The target is a thioesterase family protein from Vagococcus, or possibly one domain of it, and the binder is a nanobody. The site is largely helical, taking in a helix in the target's first half and another at its C-terminal end, with neighbouring strands and loops.

Target sequence: MTYLEKDYLVEPQFSAQAMGSGELAVLATPAIVAFAENTCQKIAQEFLTSQETTVGVFLDVKHLRASAIGGYVKVKARLIERTDTILTYDFEVFENETCLAKGTHRRAIVEIERFMSKLIE

Starting nanobody: QVQLQESGGGLVQAGGSLRLSCAASGRIDSNYIMGWFRKAPGKEREFVAAIWIMFGDIYYADSVKGRFAFSRDNAKNTVYLQMNSLKPEDTAVYYCVAIEVPSGNLRGGKRKVYWGQGTQVTVSS

Predicted structure:
């Protein structure tokens, strides 16, 4: 599949205040980035072997509107380009019909065991 | 700040099962990866399984897929590794690990890696 929509409950730990990215208890830009990455990551799986996954290497986001804690937001994401080593997506984030954010994301294909071993070095 | 306590290791015959537990003390939030590595004599430590806490995504080494099942008890700050169909090749000291990944700073950021003391798993043929 090359397109996916996914809903995320905006729990208190995703506020700007809780994440340290701002002083207000509103949905944080870093949380939107995390939601977008999670949705994009799920799209690419049929192009991967059992030994591979993807890791984020670039994300561009415009956070257009503030939104509250406690509701749901929806990420809509699409694979727009694929090479042997890089997957490129666009995404939008909605609260109901209101676009909160949009952007572009790239993920590199990596071997899971080698990547995890490097994290503990 | 994070301390990890493994339990559940032991001696088991090939084909048997064990369940490892790792209880964390200290703050484990959504910016952590928790998992298991193992070290056999004469071999380097190798990845076994991990969970990315934020969304619950679980990853396995190829050698254990289908035999090992990773799970987490959010309320108790504890992760588990259910090991089924054990083979002599699974004999190792199993280490629980917690990796703190700083938000928004992966290139120059300092990852904090916390290790448990390890629990021995021995699989006899």

Numbering runs sequentially along each chain, without an antibody scheme. All structures and outcomes here are computer predictions, so real binding may differ. Each variant is built on the best design so far, called the baseline, and compared with it.

## Glycine at 57

Is D57G, in the binder's CDR2 loop, a help, a hindrance or neither? A hindrance, the prediction says. Asp57 forms a salt bridge with the target's Lys42, pairing a negative side chain with a positive one. Glycine has no side chain to offer, and the variant has no reliable placement on the target. Losing the charge pair is a likely cause, though a floppier loop could contribute.

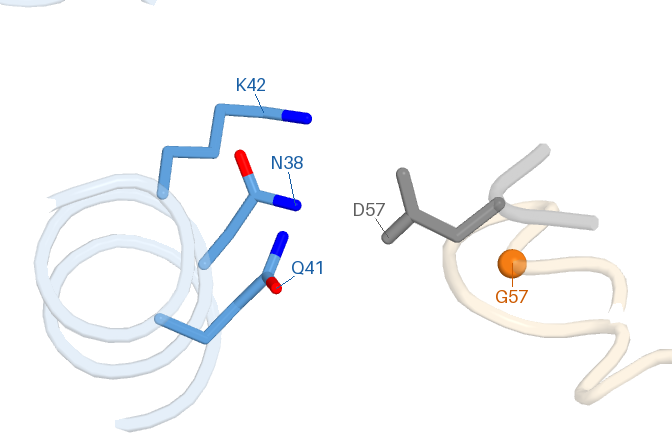
D57G near the target's Asn38, Gln41 and Lys42, with the old side chain in gray, the new residue in orange and target residues in blue. Throughout, dashed lines are the polar contacts of just the one model drawn; some don't hold up in repeat predictions, and the text doesn't count them.

## Isoleucine at 107

Does R107I, in CDR3, improve affinity? No, predicted affinity is steady. Neither arginine nor isoleucine keeps up a contact with the target here, which may be why trading a charged side chain for a greasy one matters so little. Arg107 stays.

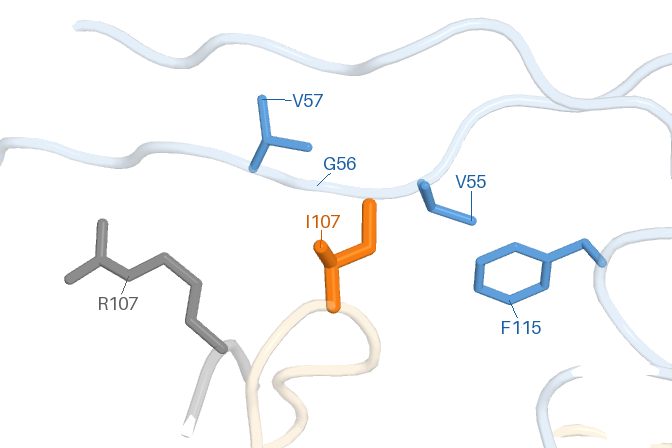
R107I near the target's Val55, Gly56, Val57 and Phe115, with the old binder laid onto the new pose.

## Lysine at 111

Would R111K, also in CDR3, strengthen the grip? No, modelled binding stays roughly where it was. Arg111 lies against the target's Leu119 and hydrogen-bonds to its backbone. Lysine, another long side chain with a positive tip, does both jobs too. The baseline keeps arginine.

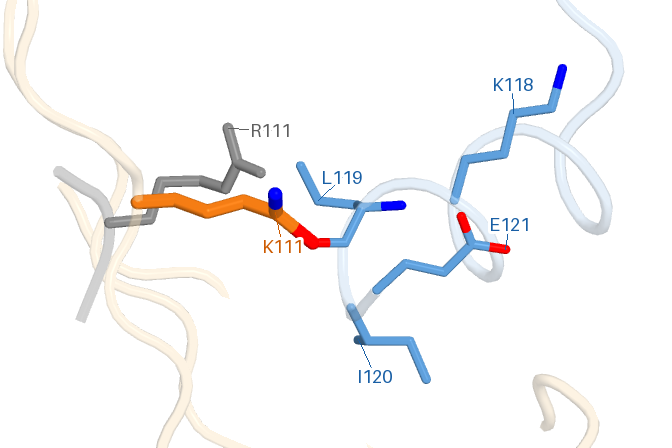
R111K beside the target's Lys118, Leu119, Ile120 and Glu121.

## Serine at 57

What is the verdict on D57S? It is a predicted hindrance. Serine can make hydrogen bonds, but it is short and uncharged, so it cannot reproduce Asp57's salt bridge to the target's Lys42. The binder's position becomes uncertain, suggesting that polarity alone is not enough.

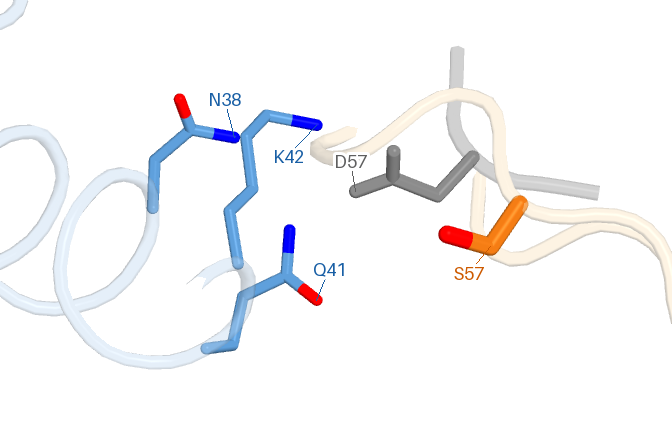
D57S near the target's Asn38, Gln41 and Lys42.

## Tyrosine at 57

Does D57Y raise affinity? No, computed affinity drops. Tyrosine has more reach than aspartate, but no negative charge for the target's Lys42, and no dependable binding arrangement emerges. Small and large replacements have now both fallen short, which points to the charge they lack.

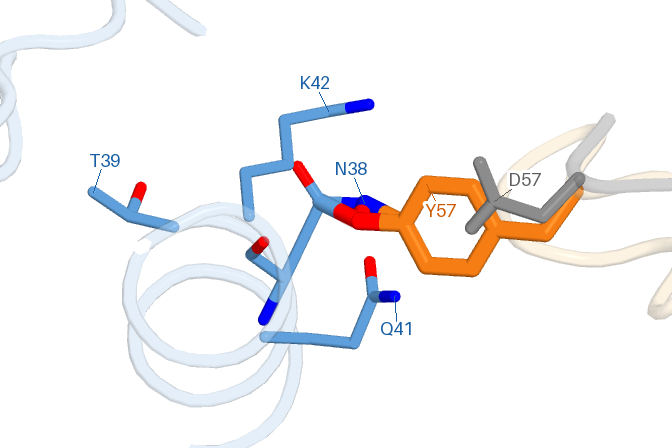
D57Y near the target's Asn38, Thr39, Gln41 and Lys42.

## Swaps at 50, 57, 111 and 113

Would A50V and D57T in CDR2, with R111S and V113P in CDR3, tighten the hold? No, they are expected to weaken it. In the baseline, Ala50 grazes the target's Met116, Asp57 pairs with Lys42, Arg111 holds Leu119 and Val113 rests on Ile120. The variant cannot be placed with confidence. Removing Asp57 is a suspect, given the single swaps, but shortening residue 111 or constraining the backbone with proline could also hurt.

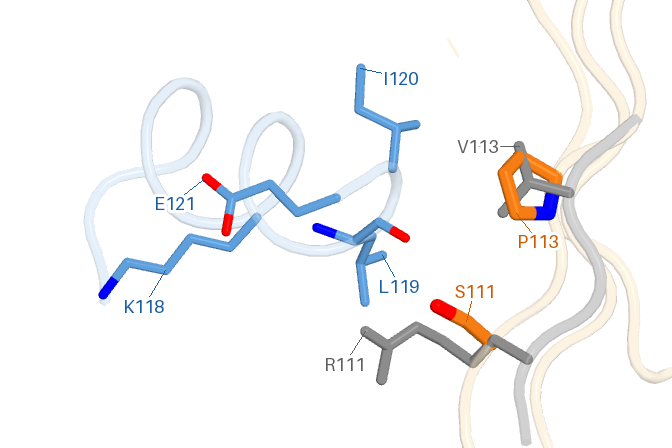
R111S and V113P near the target's Lys118, Leu119, Ile120 and Glu121, with the variant laid onto the baseline's pose.

## Valine at 55

Does F55V, in CDR2, help or hinder? It hinders modelled binding. The binder's Phe55 nestles against the target's Tyr8, Ala34, Phe35 and Asn38, a patch whose aromatic rings suit another ring. With valine, the binding geometry is left in doubt. Valine is also hydrophobic, so what is missing is probably size and a broad, flat face.

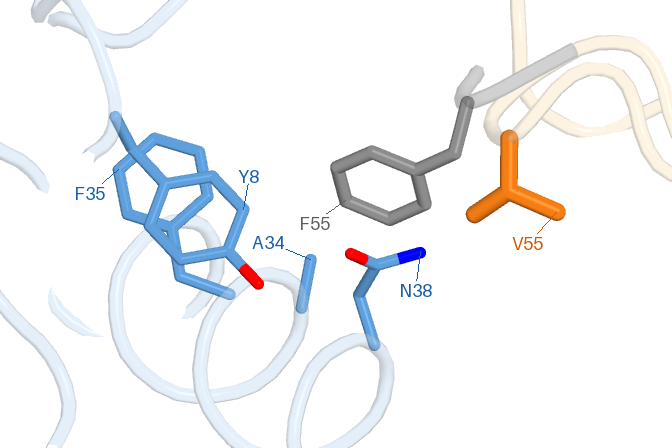
F55V near the target's Tyr8, Ala34, Phe35 and Asn38.

## Methionine at 99

Is affinity any higher with I99M, in CDR3? No, predicted affinity drops sharply. Ile99 presses against the target's Leu119, and with methionine there is no convincing model of the complex. Both side chains are greasy, but isoleucine is branched and stiff while methionine is long and flexible. Shape may therefore matter, although the contact alone does not explain so large a loss.

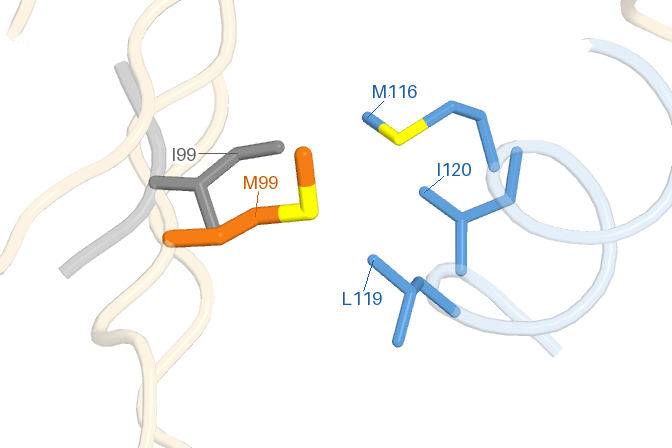
I99M near the target's Met116, Leu119 and Ile120.

## Phenylalanine at 52

Would W52F, in CDR2, firm up the grip? Yes, it strengthens predicted binding. Trp52 has no lasting contact with the target, whereas Phe52 settles against Met116 on the C-terminal helix. Methionine is a good partner for aromatic rings, and the smaller, wholly nonpolar ring seems to fit better here. This variant becomes the baseline.

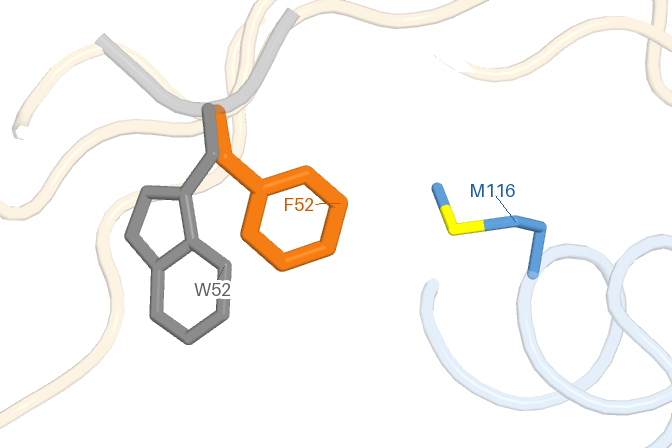
W52F beside the target's Met116.

## Lysine at 111, alongside Phe52

Is R111K a help or a hindrance on this baseline? Neither, really, according to the prediction. Arg111 now hydrogen-bonds to the backbone of both Lys118 and Leu119 on the target. Lysine keeps the bond and the packing at Leu119 but lets go of Lys118, and the binder's Val113 loses touch with the target's Ile120. Those losses appear to cost little, and arginine stays.

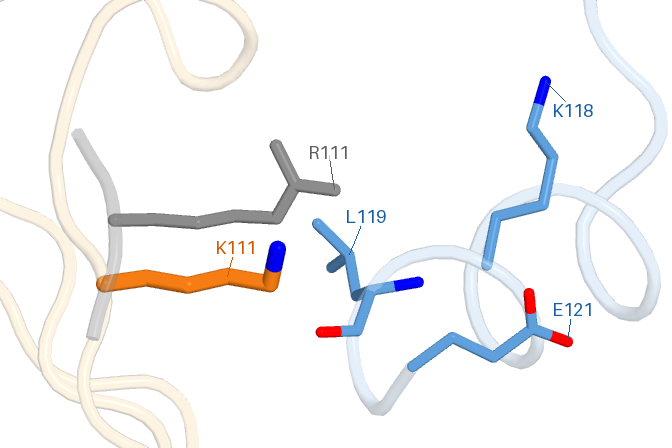
R111K beside the target's Lys118, Leu119 and Glu121.

## Swaps at 55, 57, 99 and 106

Does combining F55V and D57E in CDR2 with I99Y and L106S in CDR3 improve affinity? No, computed affinity falls steeply. The swaps alter the ring that meets the target's Tyr8 and Phe35, the partner of Lys42, the packing on Leu119, and Leu106's glancing touch on Phe115 and Leu119. No trustworthy placement results. F55V has already been unfavorable alone, so this says little about whether glutamate, which keeps the charge, could serve at 57.

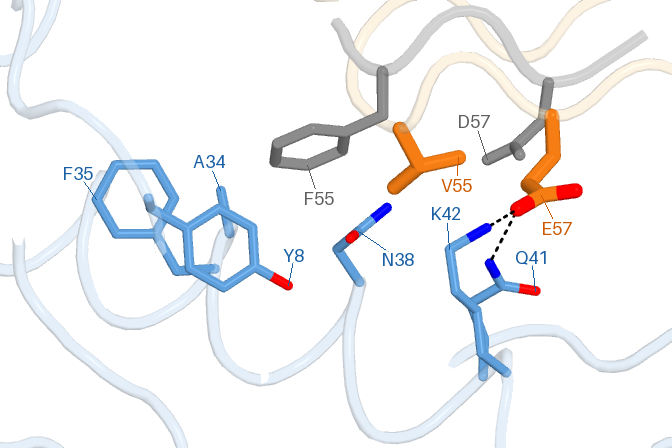
F55V and D57E near the target's Tyr8, Ala34, Phe35, Asn38, Gln41 and Lys42.

## Swaps at 55, 97, 107 and 113

Would F55D, with V97I, R107A and V113N in CDR3, strengthen the hold? No, the modelled grip is far weaker. In this baseline, Arg107 leans on the target's Val57, while Val113 sits against Ile120 and Val97 just brushes it. The variant's docking is unresolved. Putting a charge in place of the Phe55 ring and a polar amide in place of Val113 plausibly spoils hydrophobic packing, but the blame cannot be divided among the swaps.

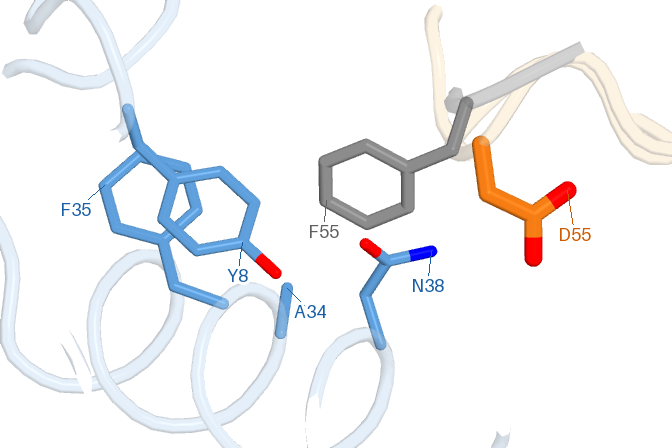
F55D near the target's Tyr8, Ala34, Phe35 and Asn38, with the variant laid onto the baseline's pose.

## Tyrosine at 52

What does F52Y do for binding: help, hinder or neither? It is predicted to hinder. Tyrosine adds only a hydroxyl to the ring, yet Phe52's contact with the target's Met116 disappears. Like the original tryptophan, it is larger than phenylalanine and carries a polar group, and either feature may fit poorly here.

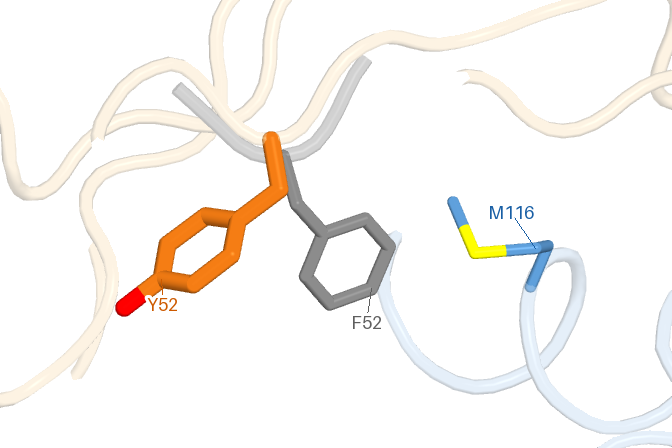
F52Y near the target's Met116.

## Isoleucine at 30

Does S30I, in CDR1, increase affinity? Yes, predicted affinity improves. Ser30 makes no consistent contact, but isoleucine reaches Gln13 and Phe14 in a target loop. The binder's Met54 now meets Phe14 as well, so a small hydrophobic cluster around that ring is the likely source of the gain. Ile30 joins Phe52 in the baseline.

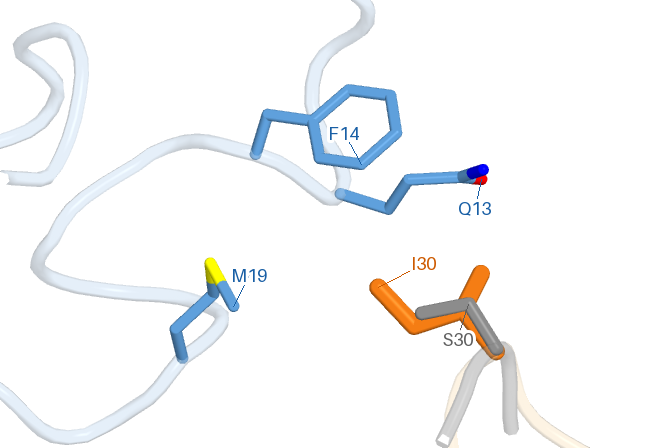
S30I beside the target's Gln13, Phe14 and Met19.

## Swaps at 57, 59, 107 and 113

Would D57L and Y59F in CDR2, with R107L and V113G in CDR3, give a stronger grip? No, predicted binding weakens greatly. In this baseline, Asp57 hydrogen-bonds to the target's Asn38 and Gln41 as well as pairing with Lys42, and leucine only skims these polar residues. Gly113 gives up most of valine's contact with the target's Ile120. Phe59 and Leu107 keep their predecessors' partners on the target: Thr53 and Ile112 for the first, Val57 for the second.

Elsewhere, the binder's Val97 and Lys110 pick up the target's Ile120, and Lys110 also meets Glu121. However, Phe37 loses the target's Met116, and the hydrogen bonds from Asp62 to the target's Ser50 and from Arg111 to its Leu119 break. The lost polar network at 57 is a likely contributor, though no swap is isolated here.

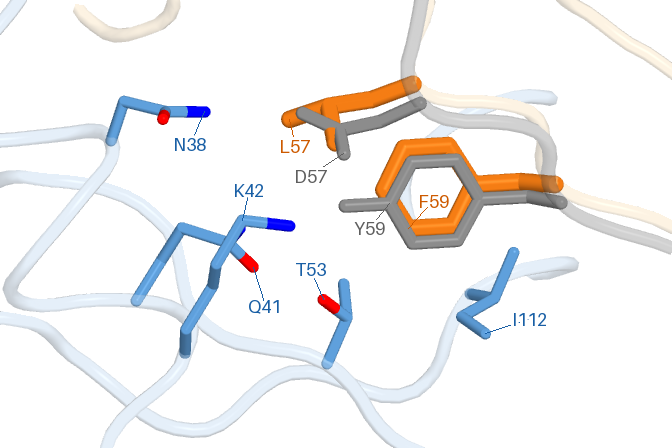
Y59F and D57L near the target's Asn38, Gln41, Lys42, Thr53 and Ile112.

## Isoleucine at 52

Is F52I a help, a hindrance or neither? A hindrance, in the model. Isoleucine is nonpolar like phenylalanine, but it fails to maintain the contact with the target's Met116. Taken with tryptophan and tyrosine, this suggests that the position favors a flat, nonpolar ring of modest size.

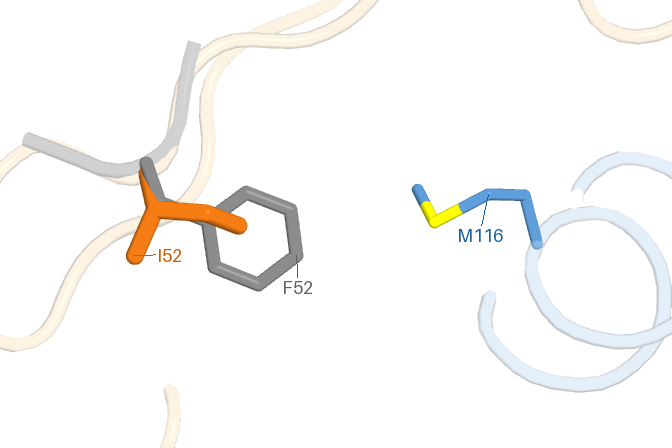
F52I near the target's Met116.

## Swaps at 32, 59, 107 and 111

Do Y32D in CDR1, Y59I in CDR2, and R107I and R111K in CDR3 together improve affinity? Yes, computed affinity rises, and all are carried forward. Residue 59 trades the target's Thr53 and Ile112 for Met116, which Phe52 no longer touches. Residue 107 moves from the target's Val57 to its Val55 and Phe115, both good partners for isoleucine. Lys111 still lies on Leu119 but lacks arginine's backbone hydrogen bonds, and residue 32 has no regular target contact before or after.

The new hydrophobic packing may explain the gain, but no single swap can claim it. R107I and R111K each made little difference alone on earlier baselines, so context may matter.

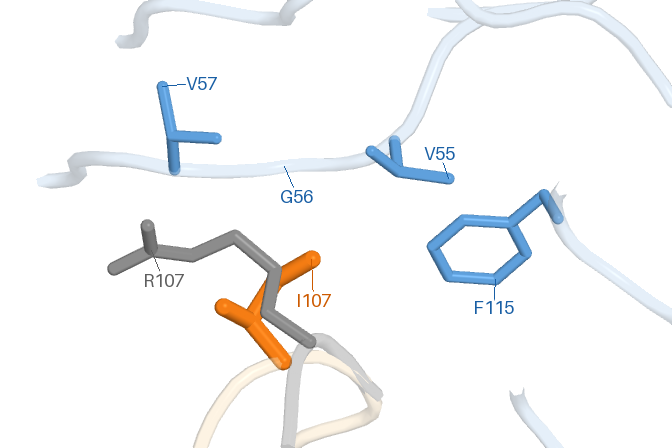
R107I beside the target's Val55, Gly56, Val57 and Phe115.

## The resulting nanobody

The best design overall carries S30I, Y32D, W52F, Y59I, R107I and R111K. It is predicted to bind far better than the starting nanobody, and its interface is modelled with confidence.

Final nanobody: QVQLQESGGGLVQAGGSLRLSCAASGRIDINDIMGWFRKAPGKEREFVAAIFIMFGDIIYADSVKGRFAFSRDNAKNTVYLQMNSLKPEDTAVYYCVAIEVPSGNLIGGKKKVYWGQGTQVTVSS

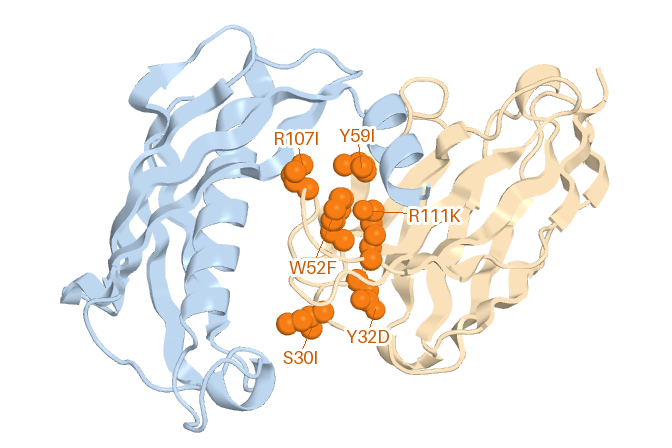
The whole final complex, with the target in pale blue, the binder in pale orange and side chains that differ from the start as orange spheres.

## What this target wants

The predictions favor broad hydrophobic cover of the target's C-terminal helix. The binder's framework residues Phe37, Phe47 and Trp115 share Ile112, Met116 and Ile120 between them. Ile59 adds to the cover on Met116, while Ile99, Lys111 and Val113 hold Leu119 and Ile120, and Ile107 meets the target's Val55 and Phe115. Phenylalanine is the best residue tried at 52, although its direct contact is absent in the final model. Either arginine or lysine serves at 111.

Around the other helix, the predictions favor an aromatic ring at binder position 55, against the target's Tyr8, Ala34, Phe35 and Asn38, and aspartate at 57, facing Asn38 and Lys42. A hydrophobic side chain at 30 extends the interface to the target's Gln13, Phe14 and Met19. The binder's Asp62 and Lys65 add hydrogen bonds at the target's Ser50, though neither was varied.

On this computed evidence, avoid neutralizing Asp57, shrinking Phe55, exchanging Ile99 for methionine, or putting tryptophan, tyrosine or isoleucine at 52. Replacing the binder's Val113 also calls for caution, although it was only tried alongside other swaps.